The target was thioredoxin from a Gammaproteobacteria bacterium, with this sequence: MAGLRLHRGLGASVKLPLSDPKASHMFPKLTQFDLHHRIEANPAPTLVFFTSAACGSCRQLRAALEELRHIRPDWLVYEVDAEQEGGLVREFEIFHLPAMFLFHQGRFHREISCPPTPQAIESAIVENLAHPPEEAP

The starting design was a 72-residue minibinder: NVKKYKKKFKKIRRETQKSKGKLMMIIKEMKEEFGDNDDIDDLEDRLKDLSKEADELADNFDRAFERLERQQ

Folding the sequences together gives this model.
Amino acid sequence: MAGLRLHRGLGASVKLPLSDPKASHMFPKLTQFDLHHRIEANPAPTLVFFTSAACGSCRQLRAALEELRHIRPDWLVYEVDAEQEGGLVREFEIFHLPAMFLFHQGRFHREISCPPTPQAIESAIVENLAHPPEEAP
Amino acid sequence: NVKKYKKKFKKIRRETQKSKGKLMMIIKEMKEEFGDNDDIDDLEDRLKDLSKEADELADNFDRAFERLERQQ
């Protein structure tokens, strides 16, 4: 644990390892050019969440999803920048941010709507996986 | 009935997004195999331009559907 990514930030001159998994609240980002390929390539339950710079709750959502990633390491989590990916925003008919979509078996499953806590998100995914997939928007 | 054409359009829009991704995957594979190459960069630029034009056309379809709905 001493090798944990602890950024001292405040005036410390300690050289920090360059980022990789140490940026625990960072998620791989998808674009309109790779979302469908990435989803189709892996059958595991996959959560894709859309954010923007104007999204006041995004930091909290990322923290909840980071904890969820530790609880369910077999689930995949990706981020989409809604400001850069207008084609995806139109495709998924997104009117409010953040938006969360569940994919399973390489295809759209359901939109997830729940409070931004790891327990609520986990419960919503488990519940939705118990139902057949819906038609994508 | 405009609603059936909106439904058809949504399906085609999704297939178009998938095709953009497949083309980008080919370009990525070519970059890995052939390295830095002006022709491959040009293909990527042209795909991004095509994607932008496709998005603009999709907006035009949406506007046309809205106008047709008001005529009903």

Every structure and outcome here was computed, and none was measured.

The first variant made the swap Ser51Leu in the binder's second helix, where serine had hydrogen-bonded to the target's Gln32 and rested against its Phe33. Predicted affinity decreased sharply. The binder could no longer be placed reliably on the target, perhaps because leucine was too bulky for the space beside those two residues.

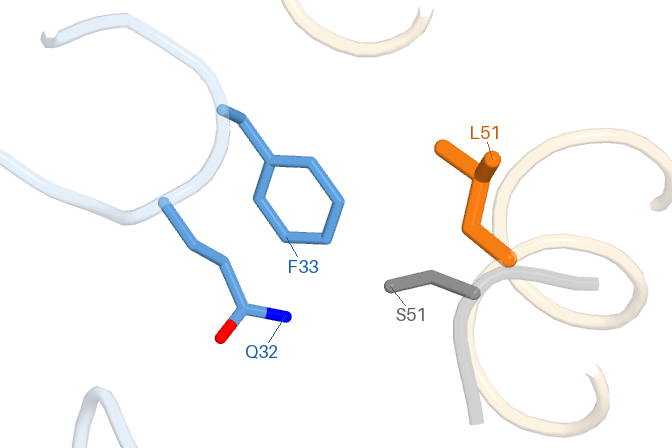
Ser51Leu beside Gln32 and Phe33, with the old side chain in gray, the new one in orange and the target's residues in blue. Only one of the repeated predictions is pictured each time, with dashes for its possible hydrogen bonds; some don't hold up in repeat predictions, and the text doesn't count them.

The starting design remained the parent, the best so far, and next received Lys10Glu, Arg14Tyr and Asp59Glu. The old residues had formed salt bridges with the target's Glu93, Glu91 and Arg90, respectively, and Arg14 had also touched its His36 and the backbone of its Pro137. The trio was predicted to destabilize the complex severely. No dependable pose emerged, but losing two positive charges and adding a negative one near target glutamates was a plausible cause.

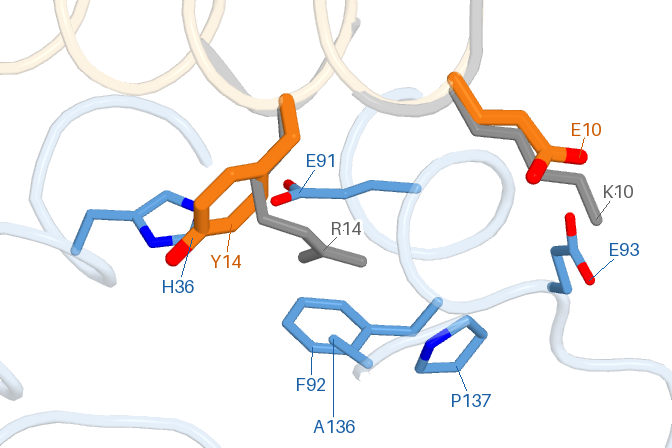
Arg14Tyr and Lys10Glu, laid onto the parent's pose, near the target's His36, Glu91, Glu93 and Pro137.

Arg14Gln came paired with Gly21Asn, both in the first helix. The arginine had bridged to the target's Glu91, while the glycine only grazed its Phe33. This variant was predicted to bind far more weakly, and its position was uncertain. Glutamine, shorter and neutral, could not have kept the salt bridge, though asparagine may also have crowded Phe33.

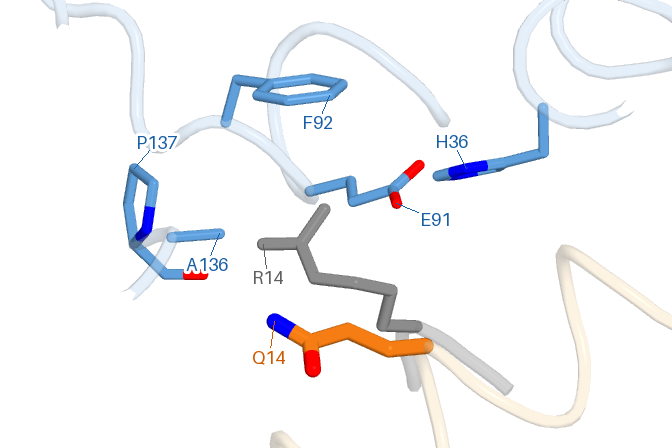
Arg14Gln, overlaid on the parent's pose, with the target's His36, Glu91 and Pro137.

Then came Gln17Arg and Met24Gln. The binder's Gln17 had hydrogen-bonded to the target's Gln32 and leaned on its Glu91, and Met24 had lain against its Phe33. Together the swaps were predicted to diminish binding greatly. The new contacts could not be read; arginine may have been too long for its site, or glutamine too polar a partner for the aromatic ring.

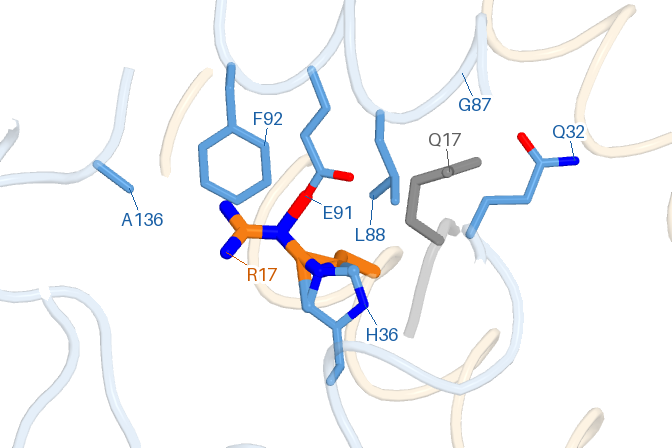
Gln17Arg among the target's Gln32, His36, Gly87 and Glu91.

Lys10Asn and Met24Tyr changed the lysine that paired with the target's Glu93 and the methionine that touched its Phe33. Predicted affinity decreased. Without a trustworthy model of the complex, the missing charge and the rigid tyrosine ring were both possible explanations.

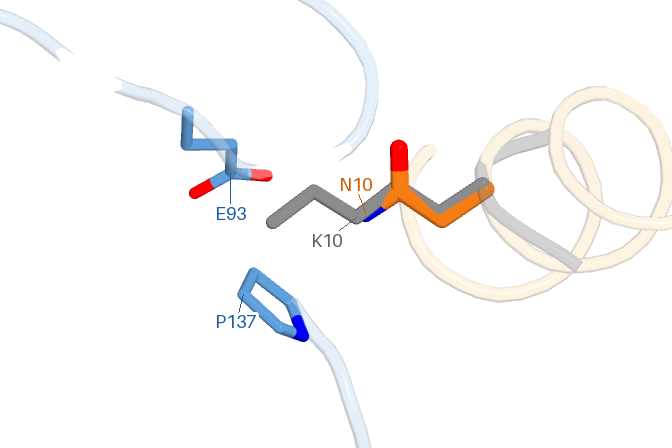
Lys10Asn near the target's Glu93 and Pro137.

Another variant combined Lys18Arg, Lys48Met and Asp55Trp. On the target, Lys18 had contacted His36 and bridged to Glu40, Lys48 had lain along Phe33, and Asp55 had just brushed Gln32, Gly87 and Arg90. The combination was predicted to destabilize the complex strongly, and left no clear binding arrangement. A large tryptophan in a polar spot was one suspect, but the three effects could not be separated.

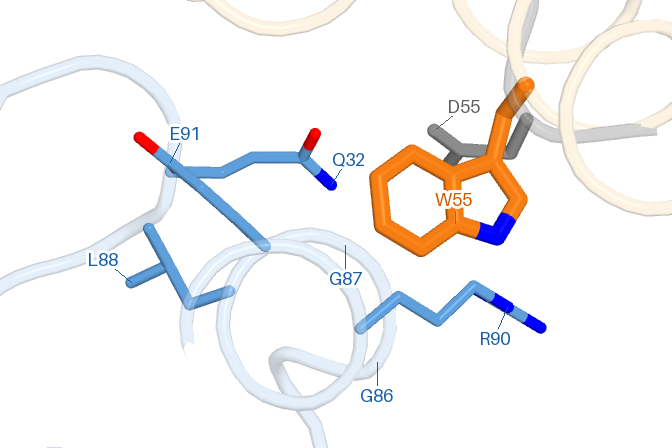
Asp55Trp, placed on the parent's pose, beside the target's Gln32, Gly87 and Arg90.

Lys11Asn and Gly21Tyr replaced a lysine with no lasting target contact and the glycine at the edge of the target's Phe33. The result was predicted to bind much more weakly, with no settled pose. Both variants that enlarged position 21 had now fared badly, suggesting little room there, although each carried a second swap.

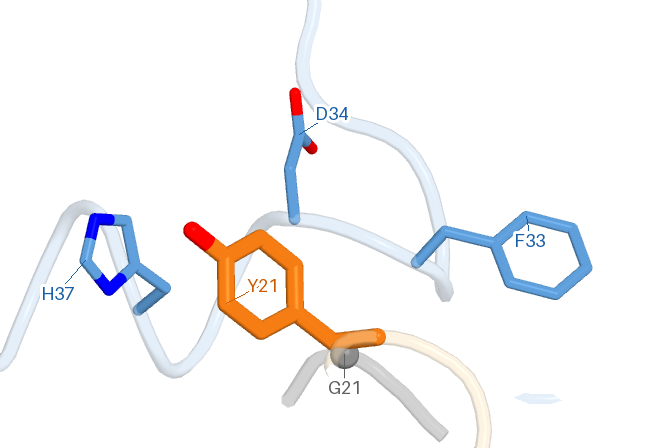
Gly21Tyr with the target's Phe33, Asp34 and His37.

Lys10Asn returned alongside Arg14Met, at the two positions that had bridged to the target's Glu93 and Glu91. There was a large decrease in predicted affinity, and the binder's placement was unresolved. Methionine could mimic arginine's nonpolar stem but not its charged tip, so the pair probably left this acidic patch short of partners.

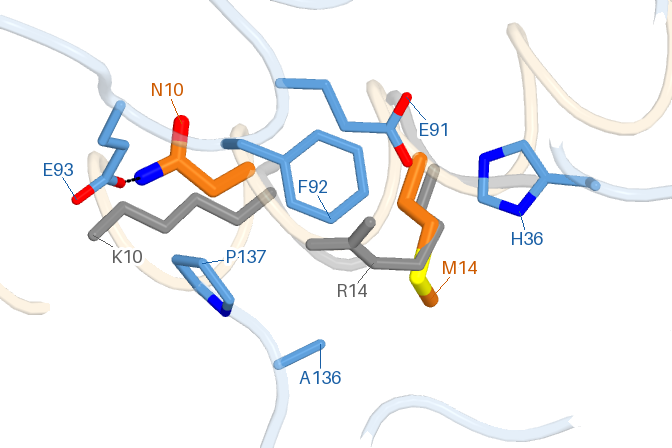
Arg14Met and Lys10Asn facing the target's His36, Glu91, Glu93 and Pro137.

Gln17Ile and Asp55Lys both lay near the target's Gln32, which the glutamine had hydrogen-bonded and the aspartate had only skimmed. These swaps were predicted to diminish binding heavily. No reliable contacts remained to inspect, but isoleucine's side chain could offer no hydrogen bond, and the lysine may have been repelled by the target's Arg90.

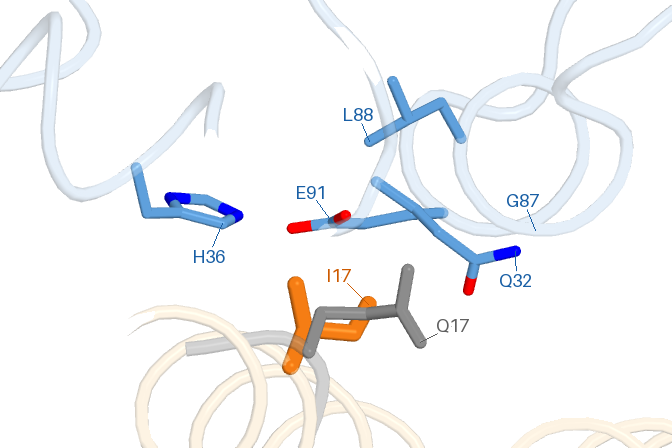
Gln17Ile, laid onto the parent's pose, among the target's Gln32, Gly87 and Glu91.

Met25Leu was a single swap in the first helix, where methionine had rested on the target's His37. It was predicted to boost binding. Leucine kept that contact, while the binder's Arg14 stopped touching the target's His36. The contacts did not explain the gain, though a less flexible side chain may have been cheaper to hold in place. This variant became the parent.

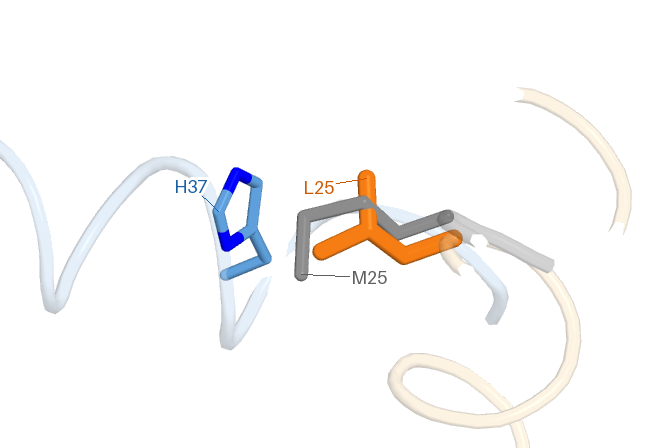
Met25Leu against the target's His37.

With Leu25 carried forward, Gln17His changed the glutamine that hydrogen-bonded to the target's Gln32 and touched its Glu91. Predicted affinity decreased steeply. Histidine lay against the target's Gln32, Gly87 and Glu91, and its hydrogen bond went to Glu91. The binder's Lys10 and Arg14 picked up contacts with the target's Pro137 and His36, but its Arg13 lost a salt bridge to the target's Glu93. The added packing apparently did not repay the rearranged polar bonds in this setting.

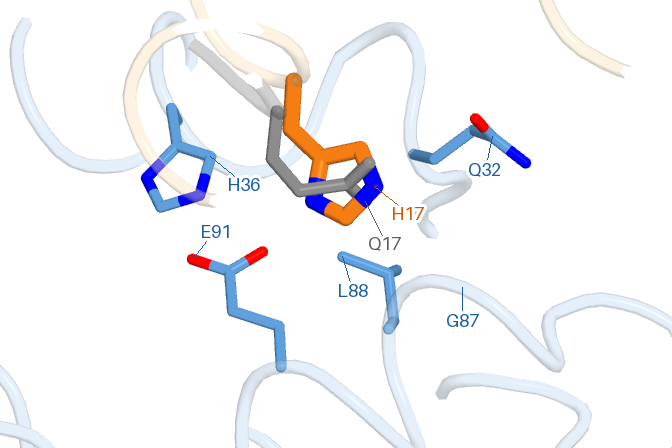
Gln17His with the target's Gln32, His36, Gly87 and Glu91.

Lys18Arg was next tried alone, where lysine had touched the target's His36 and paired with its Glu40. The variant was predicted to bind more weakly. Arginine kept both interactions, and the binder's Lys10 even gained a contact with the target's Pro137, so the contacts gave no evident reason for the loss.

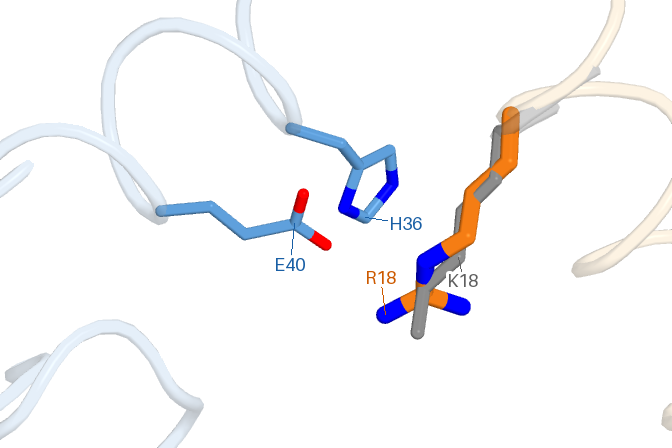
Lys18Arg beside the target's His36 and Glu40.

Gln17His then appeared together with Lys20Thr. Both old residues had hydrogen-bonded to the target's Gln32, with the glutamine also touching its Glu91 and the lysine its Phe33. The pair was predicted to stabilize the complex. His17 lay against the target's Gly87 and Glu91 and hydrogen-bonded to the latter, while Thr20 stayed on Phe33. Elsewhere in the binder, Arg14 regained the target's His36, Arg13 lost its bridge to Glu93, and Ser51 lost its bond to Gln32.

Because histidine alone had done badly on the same parent, threonine made the difference in this context, although it was never tried by itself. Perhaps the shorter side chain let the helix settle in a way that suited histidine. Both swaps joined Leu25 in the new parent.

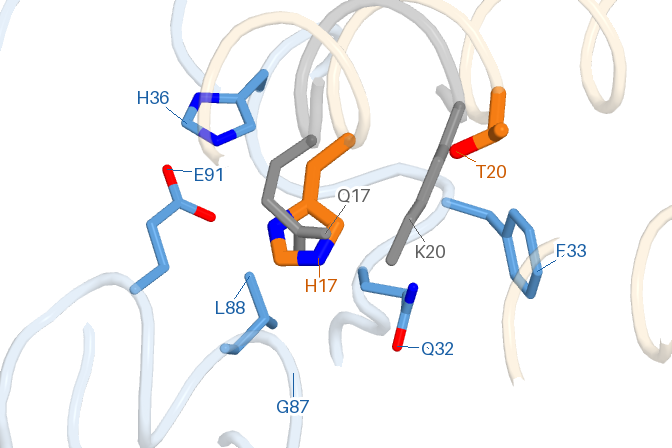
Gln17His and Lys20Thr around the target's Gln32, Phe33, Gly87 and Glu91.

His17Asp exchanged the ring that touched the target's Gly87 and hydrogen-bonded to its Glu91. This was predicted to diminish binding drastically, and no convincing pose was found. Aspartate would have put a negative charge beside that glutamate, making repulsion a likely reason.

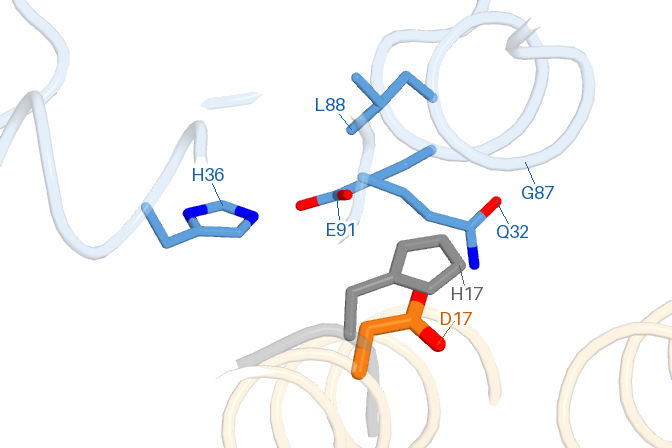
His17Asp, overlaid on the parent's pose, near the target's Gln32, Gly87 and Glu91.

Gly21Pro revisited the glycine that scarcely reached the target's Phe33. Predicted affinity decreased greatly, and the binding geometry became uncertain. Proline, lacking a backbone amide hydrogen, may have distorted the first helix. Like asparagine and tyrosine before it, it also added bulk where there may have been no room.

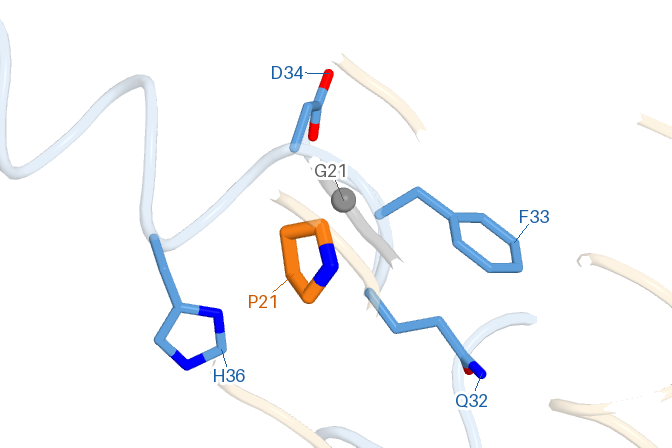
Gly21Pro next to the target's Gln32, Phe33, Asp34 and His36.

His17Tyr put a different ring where histidine had met the target's Gly87 and Glu91. The variant was predicted to bind far more weakly. Tyrosine touched both of those and the target's Gln32, but made no hydrogen bond to Glu91. The binder's Arg13 shifted its packing from the target's Glu91 to Arg90, and its Asp55 lost a hydrogen bond to Gln32 that the parent had. The larger ring probably disturbed a polar network that histidine fitted.

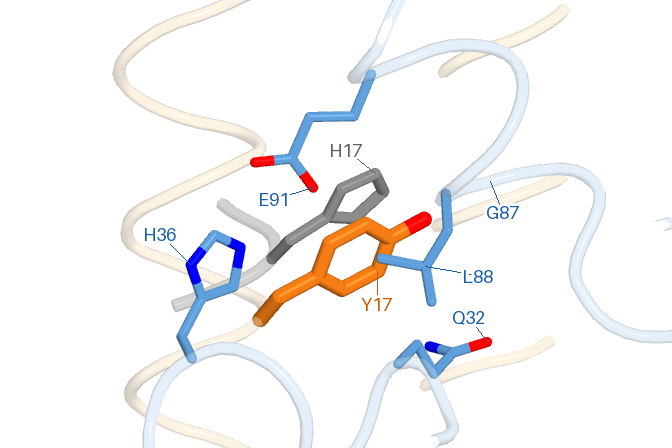
His17Tyr among the target's Gln32, Gly87, Leu88 and Glu91.

Ser51Leu and Asp55Gln changed the second helix, where serine now simply rested on the target's Phe33 and aspartate hydrogen-bonded to its Gln32. They were predicted to destabilize the complex badly, leaving the contacts undetermined. Crowding by leucine would fit both this result and the first variant, although the swap at position 55 may have contributed.

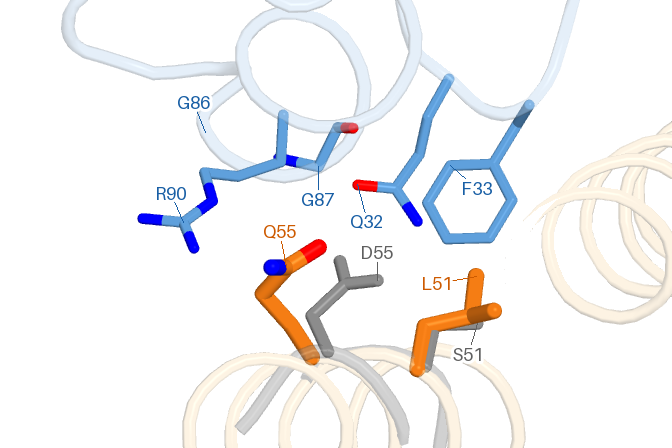
Asp55Gln and Ser51Leu, placed on the parent's pose, by the target's Gln32, Phe33 and Arg90.

Lys6Tyr, Ser51Ala and Asp59Ala came together. The lysine had made no consistent contact, the serine had touched the target's Phe33, and the aspartate had formed a salt bridge with its Arg90. Predicted affinity increased. Tyr6 hydrogen-bonded to the target's Glu93, Ala51 kept the contact with Phe33, and Ala59 lay against Arg90 in place of the bridge. The binder's Arg13 and His17 gained packing with the target's Arg90 and Gln32, while its Arg14 lost a hydrogen bond to the backbone of the target's Glu91. The new bond or the two small, helix-favoring alanines may have helped, but no swap was isolated. All three were kept.

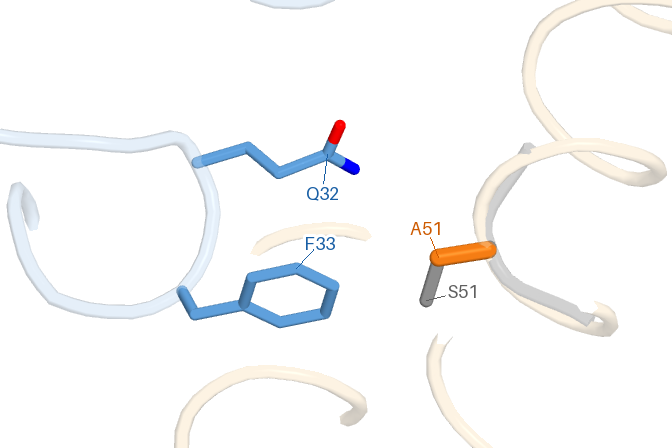
Ser51Ala, with the old binder laid onto the new pose, beside the target's Gln32 and Phe33.

That variant was the best overall. It carried Lys6Tyr, Gln17His, Lys20Thr, Met25Leu, Ser51Ala and Asp59Ala, had a confidently modelled interface, and was predicted to bind far more tightly than the starting design. Its sequence was: NVKKYYKKFKKIRRETHKSTGKLMLIIKEMKEEFGDNDDIDDLEDRLKDLAKEADELAANFDRAFERLERQQ

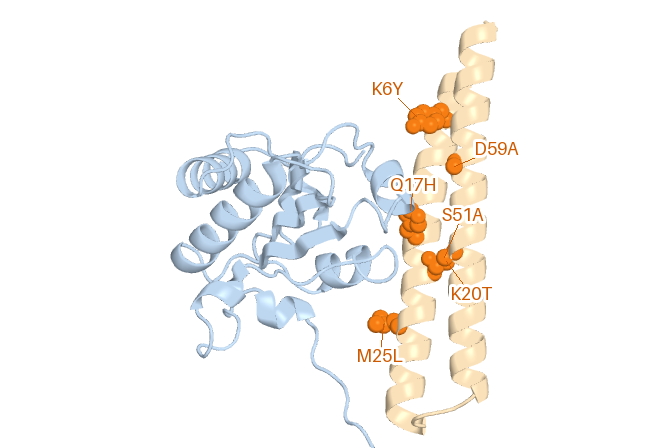
The whole final complex, with the target in pale blue, the binder in pale orange and the side chains that differ from the start as orange spheres.

What, then, did this target want from a binder? The predictions favored positive charges along the first helix, with Lys10, Arg14 and Lys18 facing the target's Glu93, Glu91 and Glu40. Every variant that replaced Lys10 or Arg14 lost ground, though always with other swaps present, and lysine was preferred to arginine at position 18. Nearby, the binder's Tyr6 reached Glu93 and its Arg13 hydrogen-bonded to the backbone of the target's Arg90. At position 17 the predictions favored histidine bonded to Glu91, but only when accompanied by Thr20, and they strongly disfavored aspartate and tyrosine.

Around the target's Phe33, the favored arrangement was a snug shell of the binder's Thr20, Met24, Lys48 and Ala51, with Leu25 on the target's His37, Asp55 bonded to its Gln32 and Ala59 against its Arg90. Small residues appeared to suit binder positions 21 and 51. The things to avoid, as far as the predictions went, were added bulk at those two sites, proline within the first helix, and negative charge facing the target's glutamates.